The target was a putative histidine kinase acting on RcsB, from Cytophagales.

Target sequence, possibly a single domain of the protein: MVKKILLADDSPVIQTLSKKIFQGQGYEIKGIKTGTKVLEEIEKNDYDVVILDIILPGADGMELAREIRGFKDKKKADIPIIAISGNYKNYSKSDFDEVGINEYLIKPLDYDALVNAVKKHTQ

Starting minibinder sequence: NMTPRERAEHLTRKAKDSLETAKENMPWIEASGDPGRLALIIYRLGLEFREAREEELAYRASQ

A model of the two together, with the target as the first chain:
């Protein structure tokens, strides 16, 4: 069964690199560029992991993670969340843990690290 | 809600992060065997920097 990734990031470069790399790894990947569609997308479709930019137009990525954990559907509420951020100095590890983020990576993004994180949470 | 200043700063940071991400992963990009991938990445970097520059100039002009 093919694993499916939701990528929320407003960078055309990140979207392009991520799609190329993860499709080459055998994943299906859907990209969205605004935070306002994240919750709707997860409610309407099944994803095995969410890669979530913390700084995203239309929504606070930390609050999105908290809202995902509040879904009544437990499979969706428990979806693995991998955060990416260039603004790490404002958040501690415990801040990420509190909102239910499973793993976090710092920009500039190392795609070997991101692939490893996705594999960790989809296998 | 971002202020105009915060938006200009966000777009500049986004573009710089994207450039560094592309540089960090250049061997991966080149190993794809598709020279069009590098050209696409360069084009998309240009879009990010153009957007950042346009927003910064608009903000400065409003001062």
């Amino acid at each position: 069964m093919v694993k499916k990734i939701l990528l929320a990031d407003d960078s055309p470069v990140i979207q392009t690199l991520s799609k190329k790399i993860f499709q080459g790894q055998g994943y299906e990947i859907k990209g969205i560029k605004t935070g306002t569609k994240v919750l709707e997308e997860i409610e309407k479709n099944d994803y095995d992991v969410v890669i979530l930019d913390i700084i995203l137009p239309g929504a606070d990525g930390m609050e999105l993670a908290r809202e995902i954990r509040g879904f009544k559907d437990k499979k969706k509420a428990d979806i693995p969340i991998i955060a990416i951020s260039g603004n790490y100095k404002n958040y501690s590890k415990s801040d990420f843990d509190e909102v239910g983020i499973n793993e976090y990576l710092i920009k500039p993004l190392d795609y070997d690290a991101l692939v490893n994180a996705v594999k960790k949470h989809t296998q | 809600n971002m202020t105009p200043r915060e938006r200009a700063e966000h777009l500049t940071r986004k573009a710089k992060d994207s450039l560094e991400t592309a540089k960090e992963n250049m061997p991966w990009i080149e190993a794809s065997g598709d020279p069009g991938r590098l050209a696409l990445i360069i084009y998309r970097l240009g879009l990010e920097f153009r957007e950042a520059r346009e927003e910064e100039l608009a903000y400065r002009a409003s001062q």

All structures and binding outcomes here were predicted by computation, and none was measured.

Under the first binder replacement, p.Lys14Asp, predicted affinity moved downward. In the binder's first helix, Lys14 had formed a salt bridge with target Asp10, hydrogen-bonded to its backbone, and rested against both Asp10 and Ser11. The mutant could not be placed reliably on the target, plausibly because an attractive charge pair had become a repulsive one. The starting design remained the template, the best design so far and the basis for the next mutant.

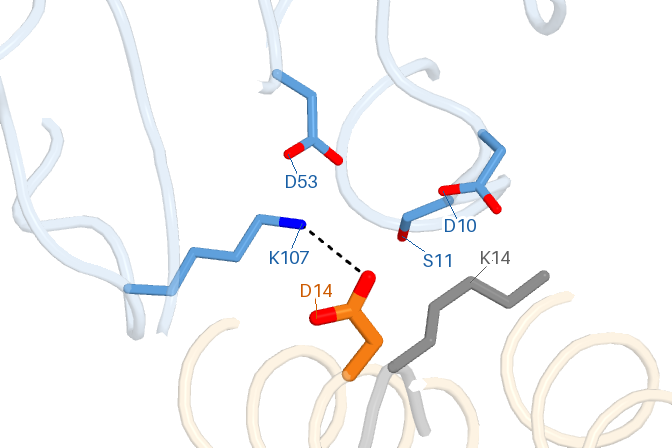
Close-up of p.Lys14Asp near target Asp10 and Ser11, with the old side chain in gray, the new one in orange and target residues in blue. Only one of the repeated predictions is pictured each time, with dashes for its possible hydrogen bonds; a bond that most other predictions lack is treated as absent in the text.

The combination of p.Asn25Val, p.Ile41Glu and p.Arg44Met was predicted to make a probably worse binder. Asn25, in the first helix, had hydrogen-bonded to the target backbone at Leu109 and Tyr111. In the second helix, Ile41 had touched target Thr16 and Leu17, and Arg44 had touched Pro12 and Val13. No dependable pose emerged. A charge beside target Leu17 may have been costly, but the effects of the three replacements could not be separated.

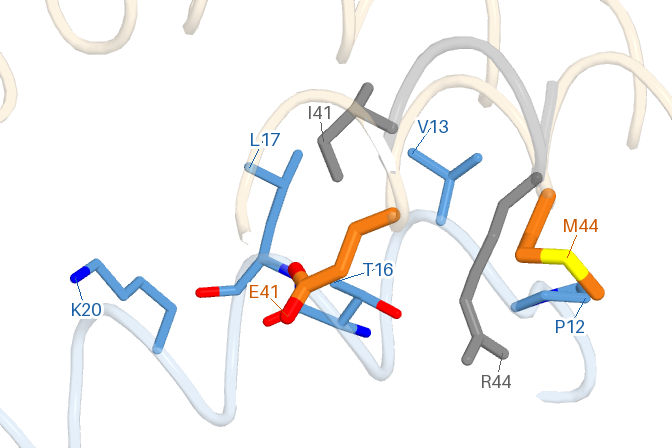
The p.Ile41Glu and p.Arg44Met replacements, overlaid on the template's pose near target Pro12, Val13, Thr16 and Leu17.

The modelled interface after p.Ile41Val was plausibly far less stable. Valine kept the hydrophobic, branched character of isoleucine and lacked only one carbon, yet the mutant had no convincing binding mode. This suggested that the binder needed the full reach of Ile41 to meet Thr16 and Leu17 on the target helix.

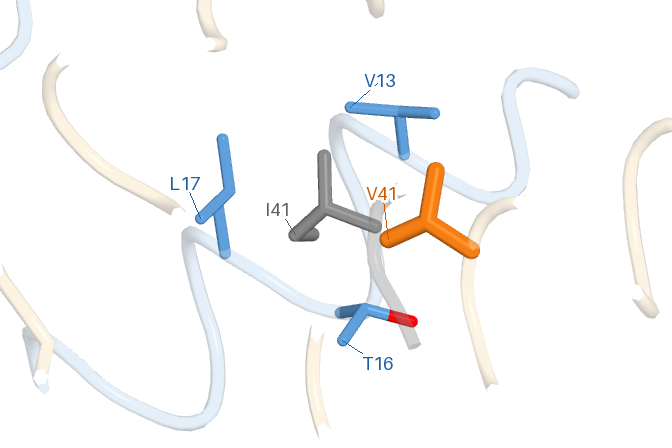
The p.Ile41Val replacement beside target Val13, Thr16 and Leu17.

Benchmarked against the template, the p.Leu45Tyr mutant ranked far lower for predicted binding. Leu45, in the second helix, had made a nonpolar contact with target Val13. With tyrosine there, the binder's placement became uncertain, perhaps because a rigid ring tipped with a hydroxyl was too bulky for the space between the helices.

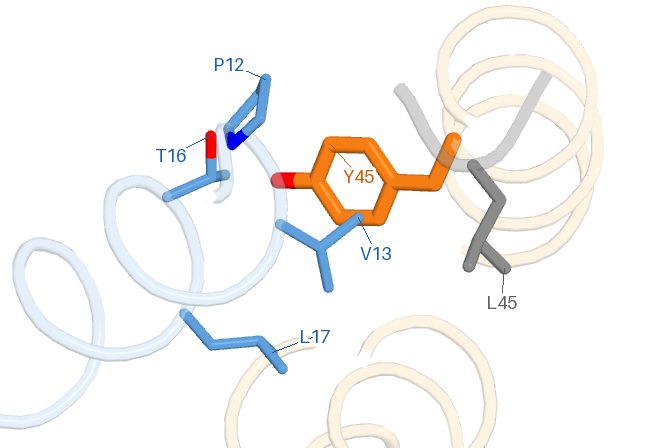
The p.Leu45Tyr replacement, overlaid on the template's pose near target Pro12, Val13, Thr16 and Leu17.

Under p.Glu48Phe, computed affinity moved sharply downward. From the second helix, Glu48 had hydrogen-bonded to target Ser11 and the backbone of Val13 while lying against Ser11 and Pro12. A carboxylate suits the start of a helix, where backbone amides lack partners. Phenylalanine could accept neither bond, which may explain why no reliable complex was obtained.

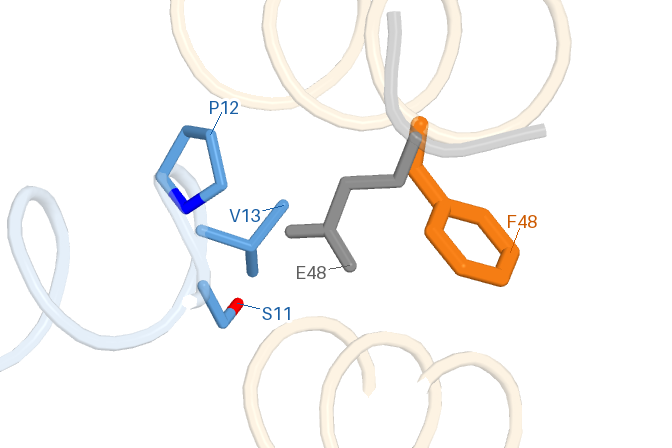
The p.Glu48Phe replacement, overlaid on the template's pose near target Ser11, Pro12 and Val13.

The prediction marked p.Asp17Tyr as probably a much worse binder. Asp17, in the first helix, had sat against Lys107 in a target loop. The mutant's pose was too uncertain to show new contacts. Crowding by the large ring was one possible cause and loss of negative charge near the lysine another, and this mutant alone could not distinguish them.

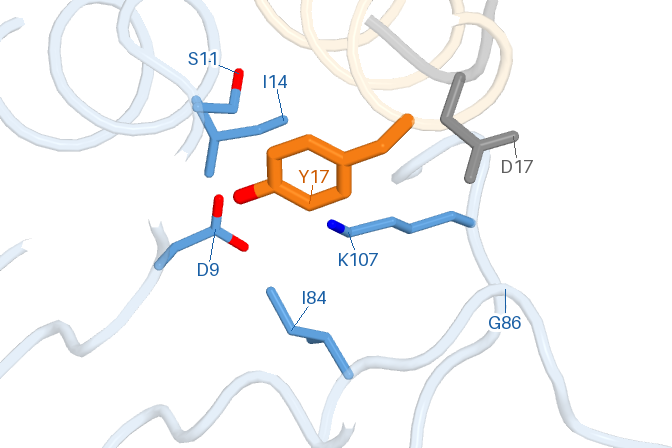
The p.Asp17Tyr replacement, overlaid on the template's pose near target Asp9, Gly86 and Lys107.

After p.Thr21Val, the predicted interface was plausibly less stable. Thr21, in the first helix, had nestled among target Ile14, Leu109 and Tyr111 and hydrogen-bonded to the Leu109 backbone. Valine has nearly the same shape but no hydroxyl. Although the mutant gave no trustworthy pose, the comparison pointed to that hydrogen bond as the missing piece.

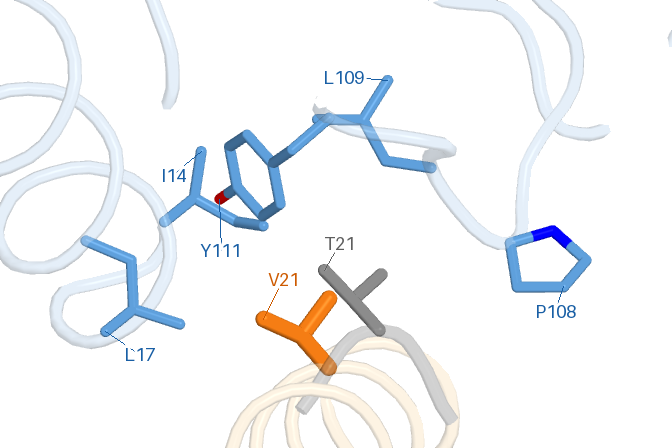
The p.Thr21Val replacement among target Ile14, Leu109 and Tyr111.

Compared with the template, still the starting design, p.Lys14Arg ranked far higher for predicted binding. Arginine kept the salt bridge and backbone hydrogen bond to target Asp10 and the packing against Asp10 and Ser11. Elsewhere, binder Trp28 gained contact with target Leu17. The broad guanidinium group may have engaged Asp10 with better geometry, though such similar contacts did not explain the size of the gain. This mutant became the template.

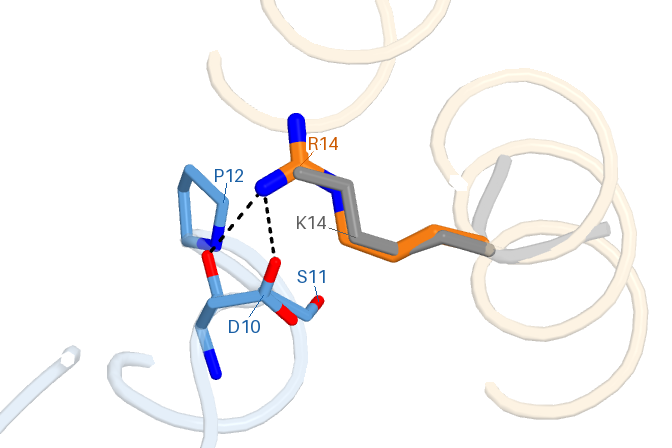
The p.Lys14Arg replacement beside target Asp10, Ser11 and Pro12.

Under p.Leu45Val, expected affinity moved upward. Valine still touched target Val13, and the contact changes lay elsewhere. Binder Trp28 left target Leu17 for Tyr111 and Val115 and hydrogen-bonded to Asp112. Binder Glu24 was no longer close to the like-charged target Asp110, while binder Arg13 lost contact with target Tyr88. Together with the tyrosine result, this suggested that a small side chain at position 45 let the binder settle better. Val45 was carried forward with Arg14.

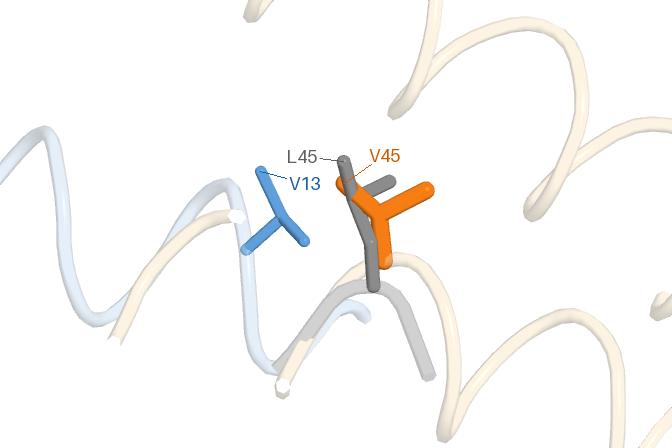
The p.Leu45Val replacement facing target Val13.

The p.Asn25Ala replacement was computed to be a probably neutral change. Alanine gave up the hydrogen bonds to the target backbone at Leu109 and Tyr111 and leaned on Leu17 instead of Tyr111. Binder Arg13 regained target Tyr88, and binder Trp28 added packing against target Asp112. The new packing may have offset the lost bonds, and the template was unchanged.

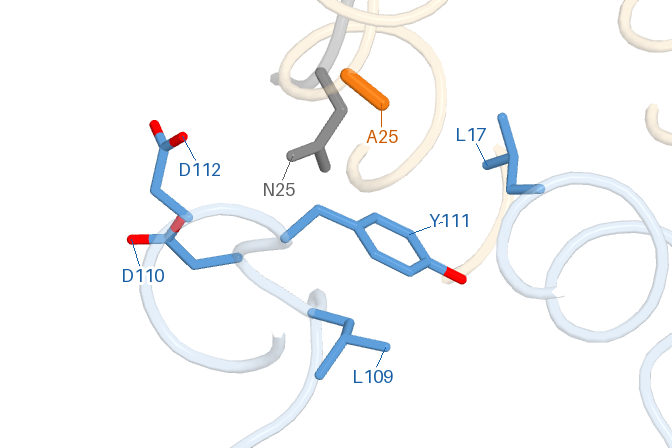
The p.Asn25Ala replacement near target Leu17, Leu109 and Tyr111.

The modelled interface after p.Asn25Ser was plausibly as stable as before. Despite its hydroxyl, serine did not reproduce the asparagine's backbone bonds. Like alanine, it touched target Leu17, and binder Trp28 again settled against target Asp112. Position 25 thus appeared to tolerate small residues, polar or not. The template kept Asn25.

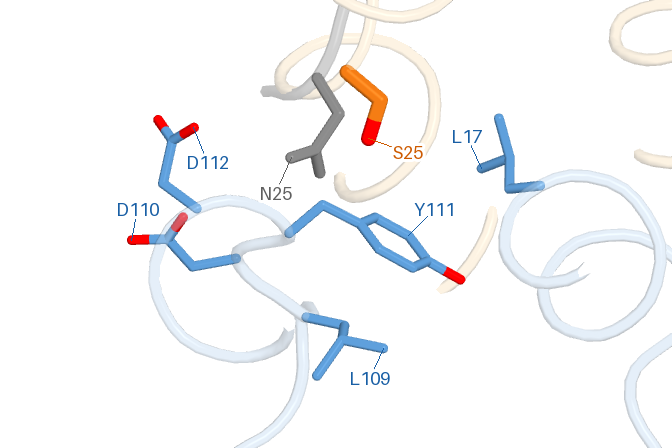
The p.Asn25Ser replacement near target Leu17, Leu109 and Tyr111.

Set against the template, the p.Arg44Val mutant ranked lower for predicted binding. In this template, Arg44 had lain against target Pro12 and hydrogen-bonded to Thr16, whereas valine touched Pro12 and Val13 and missed Thr16. Binder Trp28 also lost target Tyr111 and Val115, binder Arg37 lost its packing with target Lys20, and binder Glu24 again approached target Asp110. Valine was possibly too short to hold the binder in register, and it was not retained.

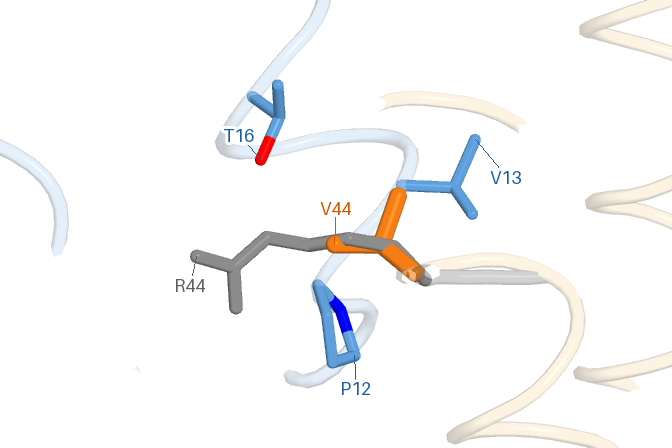
The p.Arg44Val replacement beside target Pro12, Val13 and Thr16.

Under p.His10Trp, predicted affinity fell steeply. His10, in the binder's first helix, had hydrogen-bonded to target Asp10. Tryptophan exchanged that bond for packing against target Asp10 and Ile55. Extra contact surface was apparently a poor substitute for a polar partner at this acidic loop, and His10 stayed.

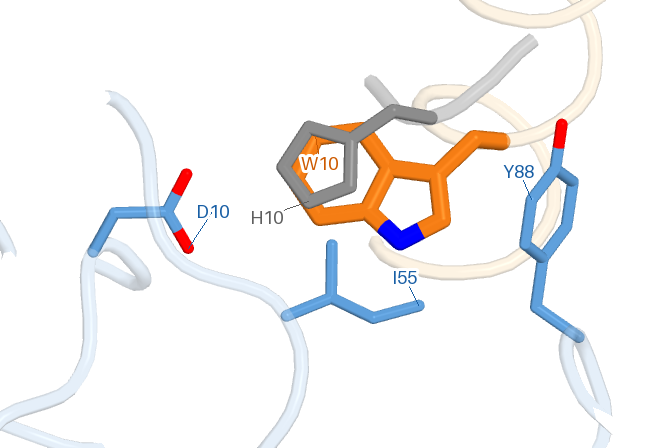
The p.His10Trp replacement near target Asp10, Ile55 and Tyr88.

The calculation marked p.Arg44Leu as probably a better binder. Leucine lost the hydrogen bond to target Thr16 but, unlike valine, spanned both Pro12 and Thr16. Its greater reach and stronger preference for helices could account for the difference between those two mutants. Binder Arg13 picked up target Tyr88, while binder Thr21 and Leu40 lost packing with target Leu109 and Thr16, respectively. Leu44 joined the template.

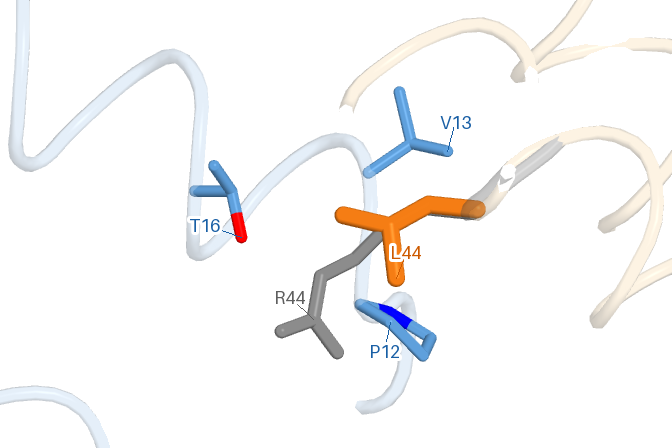
The p.Arg44Leu replacement beside target Pro12, Val13 and Thr16.

After p.Glu24Leu, p.Asn25Ala and p.Arg37Leu together, the computed interface was plausibly more stable. In the first helix, Glu24 had only grazed target Pro108 and Leu109, whereas Leu24 rested on Pro108. Ala25 gave up the backbone bonds and touched target Leu17 and Tyr111. In the second helix, Leu37 kept the contact with target Lys20 without arginine's repelling charge. Binder Thr21, Trp28 and Ser32 also gained packing with target Leu109, Gln25 and Lys20, respectively. Better nonpolar contact and less repulsion were reasonable explanations, but no single replacement could be credited, and p.Asn25Ala alone had been neutral on an earlier template. All three were carried forward.

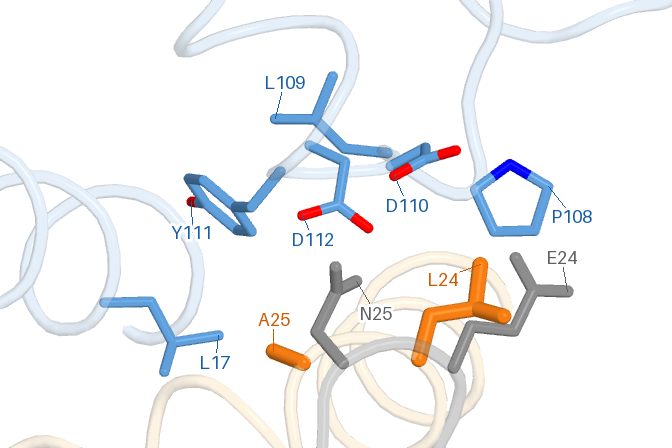
The p.Asn25Ala and p.Glu24Leu replacements near target Leu17, Pro108, Leu109 and Tyr111.

Benchmarked against this template, the p.Arg13Gly mutant ranked about equally for predicted binding. Arg13, in the first helix, had only brushed target Asn87, and glycine made no persistent contact. The side chain seemed to contribute little at this edge of the interface, and the template stayed as it was.

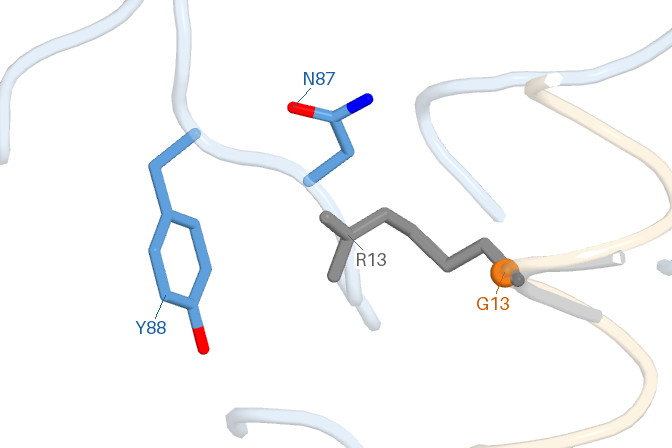
The p.Arg13Gly replacement near target Asn87 and Tyr88.

Under p.Asp17Val, expected affinity hardly moved. Valine lay against target Lys107 as aspartate had, although binder Thr21 lost contact with target Ile14. The negative charge therefore looked dispensable, making bulk the likelier problem with the earlier tyrosine, though the two were tested on different templates. Asp17 was kept.

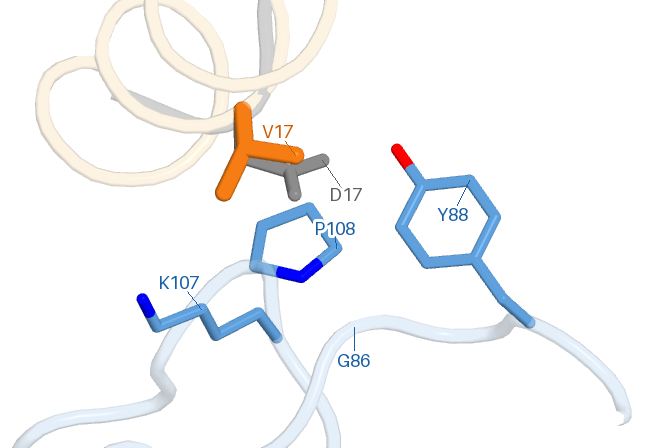
The p.Asp17Val replacement near target Gly86, Tyr88, Lys107 and Pro108.

The best design overall carried p.Lys14Arg, p.Glu24Leu, p.Asn25Ala, p.Arg37Leu, p.Arg44Leu and p.Leu45Val. It ranked far above the starting design for predicted binding, and its interface was modelled with confidence.

Final minibinder sequence: NMTPRERAEHLTRRAKDSLETAKLAMPWIEASGDPGLLALIIYLVGLEFREAREEELAYRASQ

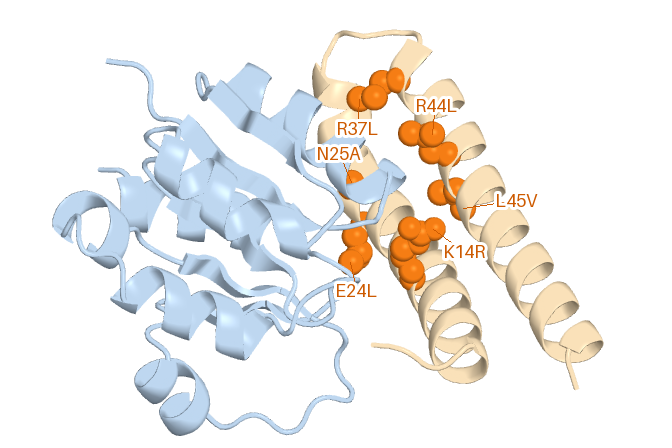
The whole final complex, with the target in pale blue, the binder in pale orange and side chains that differ from the start as orange spheres.

Taken together, the predictions favored a binder with precise polar partners for the target's Asp10 and Ser11 loop and the start of the following helix. Binder His10 and Arg14 engaged target Asp10, while binder Ser18 and Glu48 hydrogen-bonded to target Ser11. Binder Thr21 supplied another hydrogen bond, to the backbone of target Leu109, and was preferred over a nonpolar residue of similar shape.

Along the target helix from Pro12 to Leu17, the predictions favored aliphatic binder residues of matched length: isoleucine at 41, leucine at 44 and valine at 45. Binder Leu24, Ala25 and Leu37 were favored as a group, facing target Pro108, Tyr111 and Lys20, respectively. Binder Trp28 lay against target Ile21, Gln25, Tyr111, Asp112 and Val115, and binder Asp34 formed a salt bridge with target Lys20, although neither was tested by replacement. Binder positions 13 and 17 allowed some freedom. The changes to avoid, according to the predictions, were an acid at binder position 14, valine at 21, 41 or 44, and large aromatic rings at 10, 17, 45 or 48.